# Reshaping an antibody Fv against an archaeal 16S rRNA aminocarboxypropyltransferase

The target was an archaeal 16S rRNA aminocarboxypropyltransferase, with this sequence: MKGAPYPVILHLSQDDPKKCSARKMARMGKARLITRMEQLPYGSILLDPFSGTALSPADRELFLHRGIVAVDCSWKEAESVFDSFRDRHRMQGRTLPMLLASNPTKFGRWGELSTLEALAAAYFILGERETASDMLSIYTWGVRFLETNIEPLEAYAGCRDSAEVVKVQHEFI

The starting Fv, numbered sequentially along each chain, was: VH: EVQLVESGGGLVQPGGSLRLSCAASGFTVRDAIMHWVRQAPGKGLEWVAYIDPEEGSTDYADSVKGRFTISADTSKNTAYLQMNSLRAEDTAVYYCSRSKNSPFKLNVLKYWGQGTLVTVSS VL: DIQMTQSPSSLSASVGDRVTITCRASQAIGNELAWYQQKPGKAPKLLIYAANILYSGVPSRFSGSGSGTDFTLTISSLQPEDFATYYCQSTEKRPTFGQGTKVEIK

Predicted structure:
């Protein structure tokens, strides 16, 4: 018997601490915050918007064994970090399928998720609905994220693999 | 398989009227957002109107507002464009298109018909 | 209303060339932009939605980028079947189109 792996957030940003969902997740005991690449879990899933592979339920076994990492930084900074992707950490990049943001900064925008929303969506798709809901509870707008996205999240979570997620994503347009 | 078939185009004098039809199959018009997009000969695409049949809401390009009316008959799975007070500049191929009526409300025009030509000339 | 301005209005290119088409929105639209391809006598076809998501069956030589107001369609290695007119379109609110970019064989 084993619960879902604890998410890891690589925090490289100098963003306003009050607006940073990653820091709040760490303070509330929902994620582990790391600041150096040497601390990255070996062989973990990396949420990477530049990946050519959509996250899917087929990633569940990898997720359970190796966990999942989000990067909380500007993507200009993230690109330089990813130059070391042949690093001995051997990260497995995955892109989230399209979802609407509910965080105050990007409300109603496609694919512009906060770190919290990104991790919650990933956990939902990977079959950890209760953990996803628990993460989102740290903000009052978090319930809105699930309500707004429940239809596509259930559809993605019902797919067998990345190709099916992409096909299903096209059905929402 | 999704299909959209426009009909009702033809030659009409300025000031005249014409009604275009868009027969849909492979999906239910009630669950979609239906669009008309036109293209004058040798010119670019111009969005004309849409209807959300479930909400009953419509919108129109400023160039046609007050003259054109989009409607849908969900029992016939068909959208319509009633065009009144036609002008020479309304001469175009008229395409029917569909976007998904979903929480995301994106107006991505995934499916298109073959188009029907409307010529407004004396 | 959102105005979409494409550049260039036309270009000539050879098979194998990298082609770049730009689109500017009059106000920020996030990533709510689609690209279409149209060949003479045919209806437009969806290539890309949400600025950078390739639609089903579209070859991987097509890619989209940008957010906010400035967007780019790139064809990495132009093929004979890619000679066509390309349109950007805001998918936010009223679906307004750019004026088109014709890609011709040199």
């Amino acid at each position: 018997m084993k619960g879902a792996p604890y998410p890891v957030i690589l925090h490289l940003s100098q963003d306003d601490p009050k607006k940073c969902s990653a820091r709040k997740m760490a303070r509330m005991g929902k994620a582990r915050l790391i600041t150096r690449m040497e601390q990255l879990p070996y062989g973990s899933i990396l949420l990477d918007p530049f990946s050519g592979t959509a996250l899917s339920p087929a990633d569940r076994e990898l997720f359970l064994h190796r966990g999942i990492v989000a990067v909380d930084c500007s993507w200009k900074e993230a690109e330089s970090v990813f130059d070391s992707f042949r690093d001995r950490h051997r990260m497995q990049g995955r892109t989230l399928p399209m979802l609407l943001a509910s965080n105050p900064t990007k409300f109603g925008r496609w694919g512009e998720l906060s770190t919290l929303e990104a991790l919650a969506a990933a956990y939902f798709i990977l079959g950890e609905r209760e953990t996803a809901s628990d993460m989102l509870s740290i903000y009052t707008w978090g319930v809105r994220f699930l309500e707004t996205n429940i239809e596509p999240l259930e559809a993605y979570a019902g797919c067998r693999d990345s190709a099916e997620v992409v096909k299903v994503q096209h059905e929402f347009i | 398989e999704v299909q959209l078939v426009e009909s009702g185009g033809g030659l009409v004098q300025p000031g005249g009227s014409l009604r275009l039809s868009c027969a849909a199959s492979g999906f239910t018009v009630r669950d979609a957002i239906m669009h008309w997009v036109r293209q004058a000969p040798g010119k670019g695409l111009e969005w004309v109107a849409y209807i959300d049949p479930e909400e009953g809401s419509t919108d129109y390009a400023d160039s046609v507002k007050g003259r054109f009316t989009i409607s849908a008959d969900t029992s016939k799975n068909t959208a319509y464009l009633q065009m009144n007070s036609l002008r020479a500049e309304d001469t175009a191929v008229y395409y029917c298109s569909r976007s998904k009526n979903s929480p995301f409300k994106l107006n991505v025009l995934k499916y298109w018909g073959q188009g029907t030509l409307v010529t407004v000339s004396s | 209303d959102i105005q979409m301005t494409q550049s260039p209005s036309s270009l000539s290119a050879s098979v194998g060339d990298r082609v770049t088409i730009t689109c500017r929105a009059s106000q920020a639209i996030g990533n709510e932009l689609a690209w279409y391809q149209q060949k003479p006598g045919k209806a437009p076809k969806l290539l890309i939605y949400a600025a950078n998501i390739l639609y089903s069956g579209v070859p991987s030589r097509f890619s989209g980028s940008g957010s906010g107001t400035d967007f780019t369609l790139t064809i990495s290695s132009l093929q004979p079947e890619d000679f066509a007119t390309y349109y950007c379109q805001s998918t936010e609110k009223r679906p307004t189109f750019g004026q088109g970019t014709k890609v011709e064989i040199k």

All structures and binding outcomes here were predicted by computation, and none has been measured.

## Step 1: light E32D

Relative to the starting sequence, light E32D was predicted to favor complex formation. In CDR-L1, Glu32 had rested against target Trp110, whereas Asp32 hydrogen-bonded to it. Aspartate keeps the charge on a side chain one carbon shorter, which probably placed the carboxylate better.

Light Asn31 gave up its hydrogen bond to the Trp110 backbone, but heavy Phe104 gained contact with target Met98 and Leu99, and heavy Lys110 bonded to the backbone of target Ile173. This variant became the parent sequence.

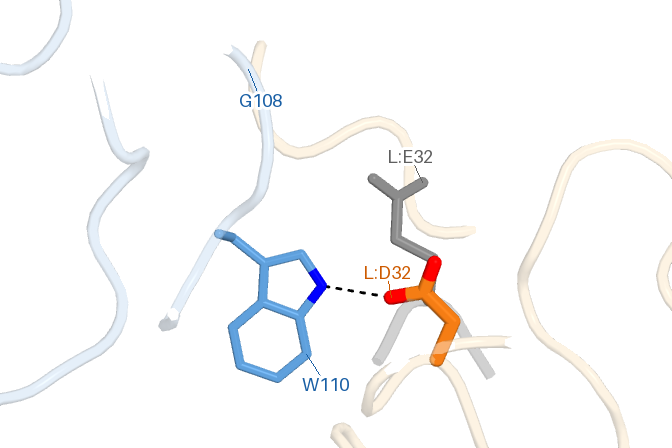
Light E32D beside target Gly108 and Trp110, with the old side chain in gray, the new one in orange and target residues in blue. Dashes in these pictures mark polar contacts in a single prediction; the text counts only contacts that most of the models share.

## Step 2: heavy S102D + light D32N + Y55I + S56R

For predicted binding, heavy S102D + light D32N + Y55I + S56R was severely detrimental. No reliable model of the complex emerged, so I had only the old contacts to read.

Heavy Ser102 had hydrogen-bonded to the backbone of target Phe172, and light Asp32 to target Trp110. Light Tyr55 had covered target His170 and Ile173, while light Ser56 only grazed His170. A new charge beside the Phe172 backbone or the loss of the tyrosine ring could each have hurt, but the four swaps could not be separated. None was kept.

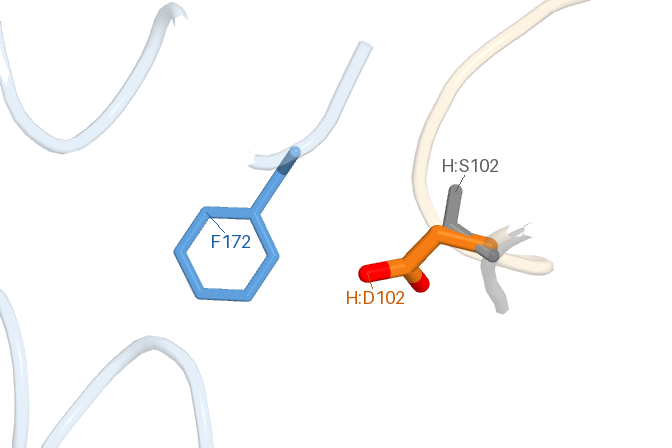
Heavy S102D near target Phe172, with the variant laid onto the earlier design's pose.

## Step 3: heavy L106Y

If I had to sum up the prediction for heavy L106Y, it would be much worse. Leu106, in CDR-H3, had leaned on target Trp110, and with tyrosine there the binder found no convincing placement. An aromatic ring can pair well with tryptophan, but I suspect this longer, stiffer side chain did not fit the available space. Leucine stayed.

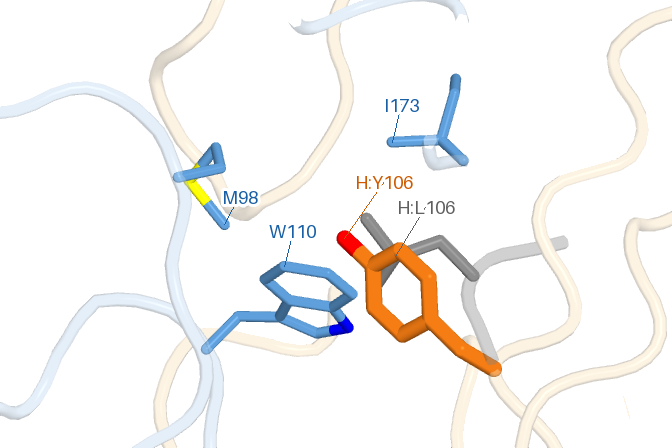
Heavy L106Y with target Met98, Trp110 and Ile173.

## Step 4: heavy F104Y

The heavy F104Y form of the binder was predicted to grip the target less tightly. Phe104 had sat in a hydrophobic cluster of target Met98, Leu99, Leu100, Trp110, Pro152 and Phe172. Tyr104 kept only Leu100 and met target Phe107, Gly108 and Thr148 instead.

Burying a hydroxyl without a partner is costly, which may be why the ring moved. Light Asn31 recovered its bond to the target Trp110 backbone, but heavy Arg98 lost one to the target Ile173 backbone. The parent sequence was unchanged.

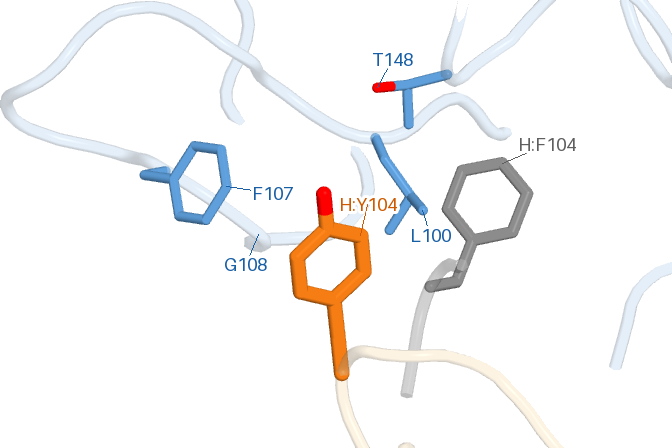
Heavy F104Y with target Leu100, Phe107, Gly108 and Thr148, with the old binder laid onto the new pose.

## Step 5: light Y49A

Against the parent sequence, light Y49A seemed in the model to strongly disfavor complex formation. Although it is a framework residue, Tyr49 had touched target Met98, His170 and Ile173 and hydrogen-bonded to His170. Alanine offers neither the broad ring nor the hydroxyl, which probably explains why no dependable pose remained. The swap was dropped.

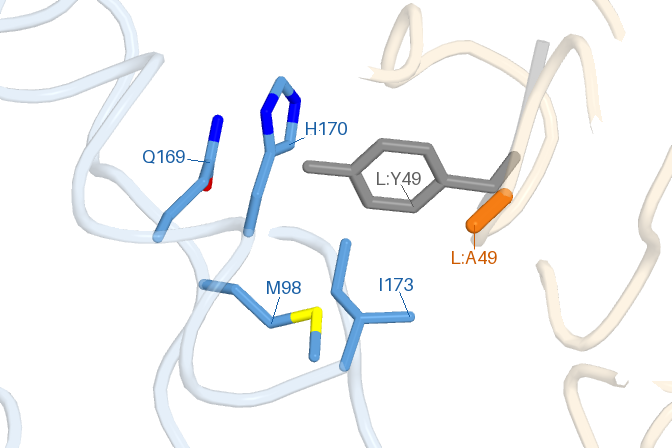
Light Y49A facing target Met98, Gln169, His170 and Ile173.

## Step 6: heavy P103I

For binding to the target, heavy P103I was computed to be beneficial. Pro103, in CDR-H3, had only brushed target Leu100. Ile103 settled against both Leu100 and Pro152, extending the nonpolar contact beside heavy Phe104.

I inferred that isoleucine's particular shape suited this surface, though removing proline also frees the backbone. The gain came despite heavy Lys100 losing its hydrogen bond to the backbone of target Glu171. The swap joined light E32D in the parent sequence.

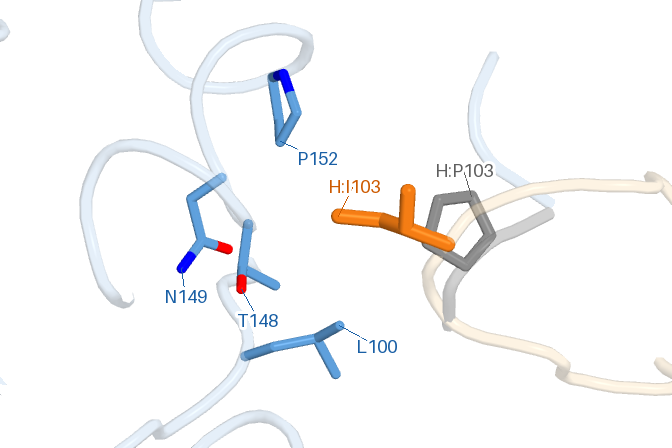
Heavy P103I with target Leu100, Thr148, Asn149 and Pro152.

## Step 7: heavy E55D

In a word, the forecast for heavy E55D was neutral. Neither glutamate nor aspartate at this CDR-H2 position made lasting contact with the target, and the charge was unchanged. Heavy Lys110 lost its bond to the target Ile173 backbone without evident cost. The parent sequence kept Glu55.

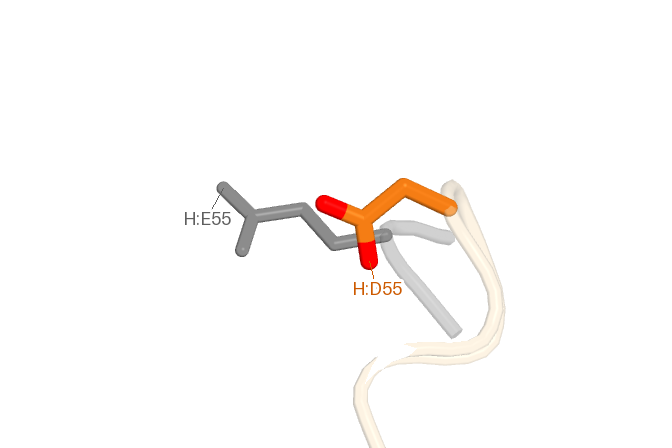
Heavy E55D, with no target residue close enough to be drawn.

## Step 8: heavy K110D

The heavy K110D form was expected to hold the target far less tightly. Lys110, in CDR-H3, had hydrogen-bonded to the backbones of target His170 and Ile173 and lain against Ile173. Asp110 made no stable contact. A long amine-tipped side chain can reach backbone oxygens and donate to them, which a short carboxylate cannot.

The binder also shifted. Heavy Arg98 lost its bond to Ile173, and heavy Phe104 and light Asn31 both came off target Trp110. The lysine, which apparently helped set the whole orientation, was retained.

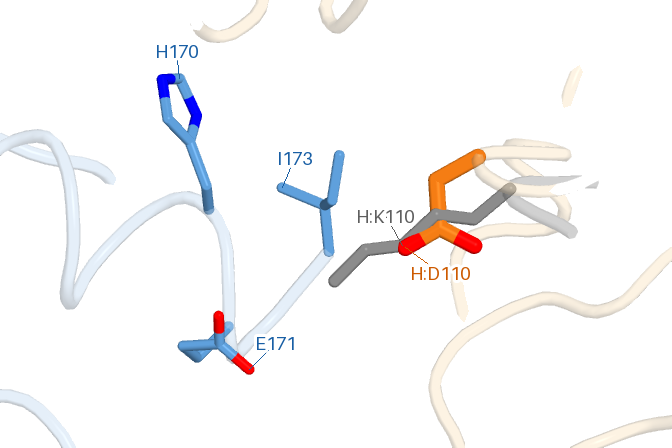
Heavy K110D near target His170, Glu171 and Ile173.

## Step 9: heavy F104L + light G30N + A50V + I53V

Compared with the parent sequence, heavy F104L + light G30N + A50V + I53V was predicted to work heavily against complex formation. It gave no trustworthy pose.

Heavy Phe104 had filled the hydrophobic cluster around target Leu100. On the light chain, Gly30 had skimmed target Arg109, Ala50 had touched Trp110, and Ile53 had touched Met98. Leucine may have underfilled the cluster, or valine may have crowded Trp110, but no swap could be singled out. All four were discarded.

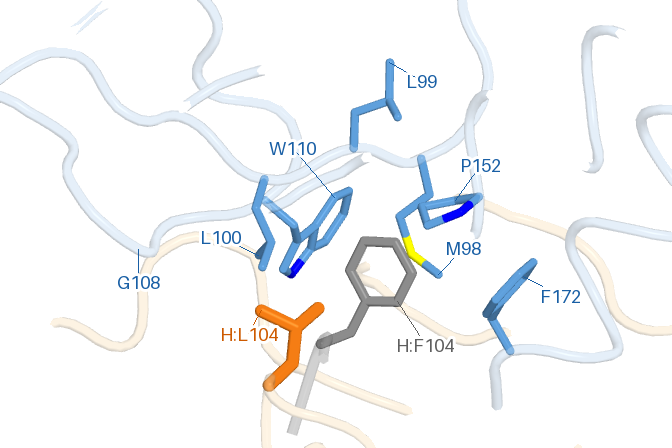
Heavy F104L among target Met98, Leu99, Leu100, Trp110, Pro152 and Phe172, with the variant laid onto the earlier design's pose.

## Step 10: light G30S

For modelled binding, light G30S was about neutral. Like glycine, serine at this CDR-L1 position made only glancing contact with target Arg109. The edge of the interface apparently had room for a small polar side chain but gave it little to do. The parent sequence stood.

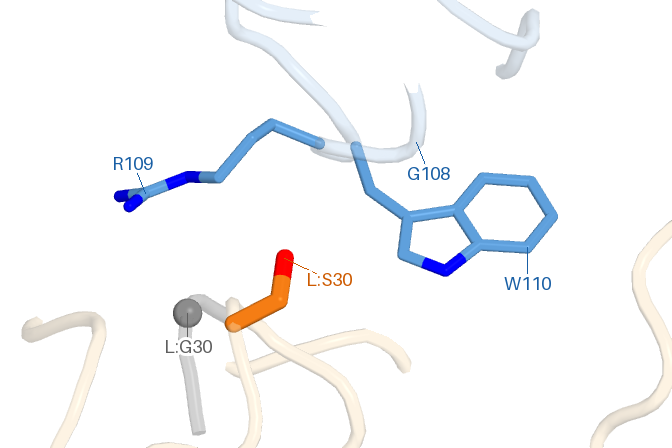
Light G30S beside target Gly108, Arg109 and Trp110.

## Step 11: light Y49R

My short summary of the prediction for light Y49R would be far worse. The complex could no longer be modelled with confidence. Arginine is large and can donate hydrogen bonds, yet it evidently could not replace Tyr49 against target Met98, His170 and Ile173. Together with the alanine result, this suggested a need for tyrosine's flat, uncharged ring, perhaps with its hydroxyl. Tyr49 remained.

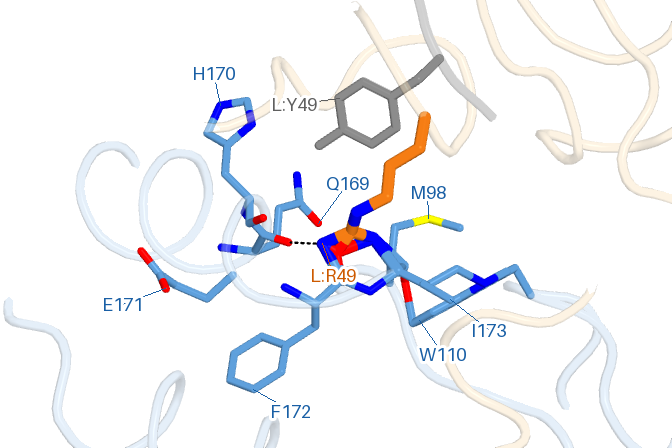
Light Y49R with target Met98, Trp110 and the stretch from Gln169 to Ile173.

## Step 12: heavy I103L

The heavy I103L form had a much weaker predicted grip on the target. Leucine touched target Leu100 and Pro152 just as isoleucine had. Elsewhere, light Tyr49 gained a hydrogen bond to target Gln169, and heavy Arg98 lost its bond to the target Ile173 backbone.

These contacts hardly explain so large a drop. Isoleucine branches closer to the backbone and may have shaped the loop differently; hydrophobicity alone was apparently not enough. Ile103 was kept.

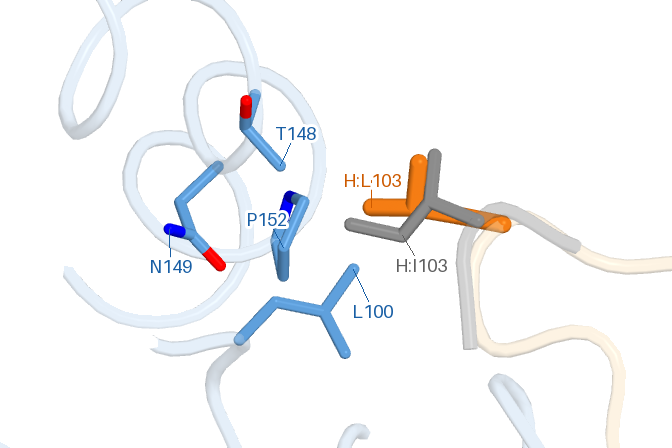
Heavy I103L with target Leu100, Thr148, Asn149 and Pro152.

## Step 13: heavy P53I + light G30S + N31Y + E92G

Relative to the parent sequence, heavy P53I + light G30S + N31Y + E92G was computed to favor complex formation. Light Tyr31 lay against target Trp110 as asparagine had, but with a broader, aromatic face. Light Ser30 grazed target Arg109 and Glu112, and heavy position 53 stayed clear of the target.

In CDR-L3, Gly92 gave up the salt bridge that Glu92 had made with Arg109. Heavy Phe104 and Leu106 lost contact with Trp110, while heavy Lys100 regained its bond to the target Glu171 backbone. The tyrosine is a tempting explanation, but it was never tested alone, and G30S by itself had been neutral. All four swaps entered the parent sequence.

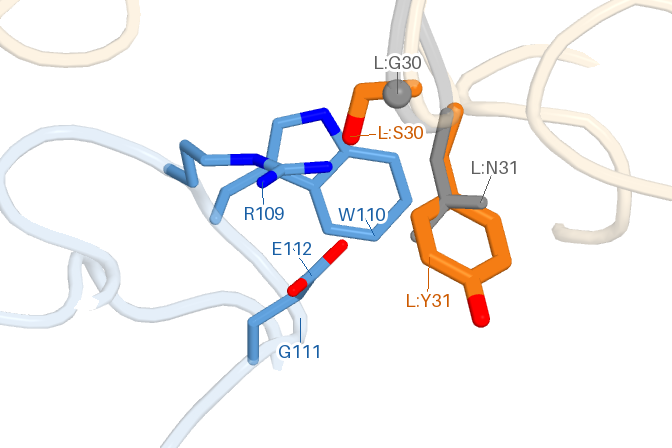
Light N31Y + G30S beside target Arg109, Trp110, Gly111 and Glu112.

## Step 14: heavy K100N + light Y31E + Y49F + Y55R

For expected binding, heavy K100N + light Y31E + Y49F + Y55R was highly detrimental, and left no credible pose. Heavy Lys100 had bonded to the target Glu171 backbone and rested on Phe172 and Ile173, a long reach for asparagine.

On the light chain, Y49F removed the hydroxyl available to target His170. The other two swaps put charges where rings had covered target Trp110 (Tyr31) and His170 and Ile173 (Tyr55). With so much disturbed at once, I could not judge whether phenylalanine alone would serve at position 49. Nothing was carried forward.

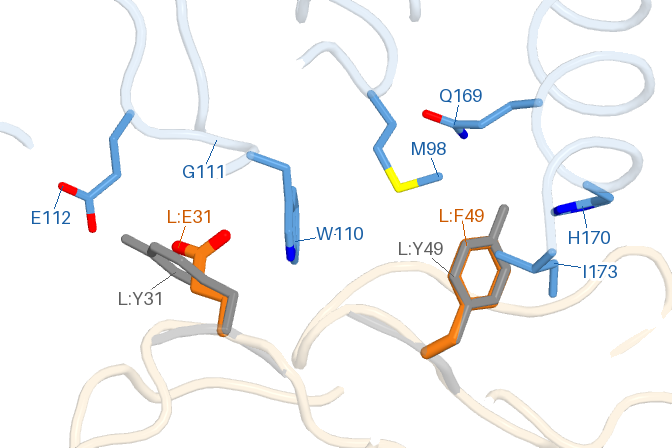
Light Y49F + Y31E with target Met98, Trp110, Glu112, His170 and Ile173, with the variant laid onto the earlier design's pose.

## Step 15: heavy I53P + I103P + light S30G + Y31N

In a word, heavy I53P + I103P + light S30G + Y31N was predicted to be worse. These swaps restored four starting residues. Heavy Pro103 only brushed target Leu100 and Thr148, light Gly30 and Asn31 held no lasting contacts, and heavy position 53 still made none.

Heavy Phe104 returned to target Trp110 and light Ile53 to target Met98, without making up the difference. The result agreed with step 6 on the value of Ile103, though it could not apportion the loss. The parent sequence was retained.

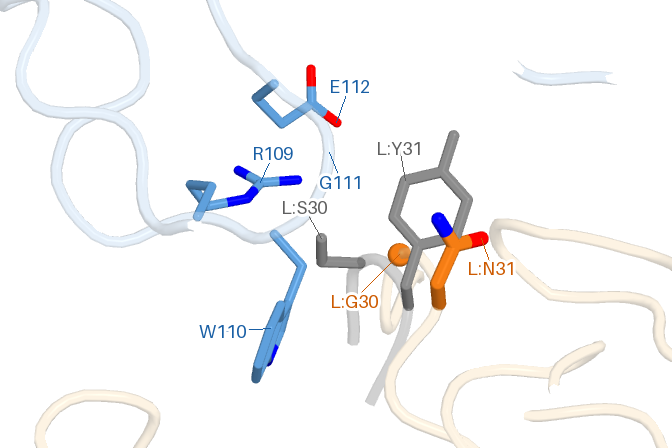
Light Y31N + S30G beside target Arg109, Trp110, Gly111 and Glu112.

## The resulting design

The best design came from step 13 and carried heavy P53I + P103I and light G30S + N31Y + E32D + E92G. Its modelled interface was confident, and its predicted binding was far better than that of the starting Fv.

Its sequence was: VH: EVQLVESGGGLVQPGGSLRLSCAASGFTVRDAIMHWVRQAPGKGLEWVAYIDIEEGSTDYADSVKGRFTISADTSKNTAYLQMNSLRAEDTAVYYCSRSKNSIFKLNVLKYWGQGTLVTVSS VL: DIQMTQSPSSLSASVGDRVTITCRASQAISYDLAWYQQKPGKAPKLLIYAANILYSGVPSRFSGSGSGTDFTLTISSLQPEDFATYYCQSTGKRPTFGQGTKVEIK

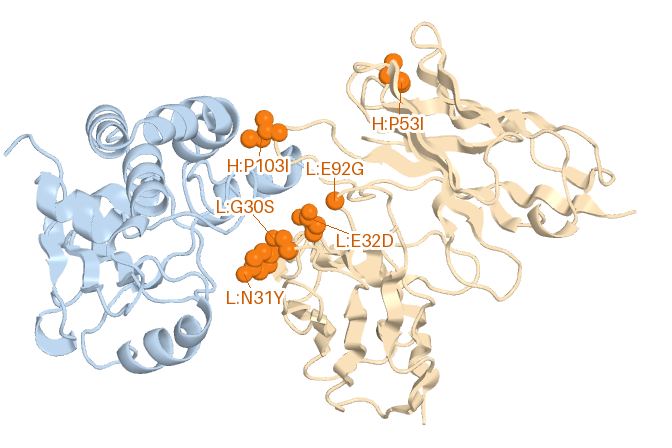
The whole final complex, with the target in pale blue, the binder in pale orange and side chains that differ from the start as orange spheres.

## What the target wants from a binder

On the hydrophobic surface formed by target Met98, Leu99, Leu100, Pro152 and Phe172, the predictions favored heavy Phe104 with Ile103 beside it. Even close relatives, tyrosine at 104 and leucine at 103, fared worse.

Along target His170 to Ile173, they favored donors to the backbone, supplied by heavy Arg98, Lys100, Ser102 and Lys110. Heavy Val108 and light Tyr49 and Tyr55 provided nonpolar cover. Of these, heavy Lys110 and light Tyr49 had the most direct support from single swaps.

Around target Trp110, the best model placed light Tyr31 and the small light Ala50. Aspartate was preferred to glutamate at light 32, although its hydrogen bond was not among the final contacts. The salt bridge to target Arg109 appeared dispensable in that design, and heavy 55 and light 30 tolerated small changes.

Above all, the predictions argued against an acid at heavy 110, a bulky tyrosine at heavy 106, and giving up the aromatic ring at light 49.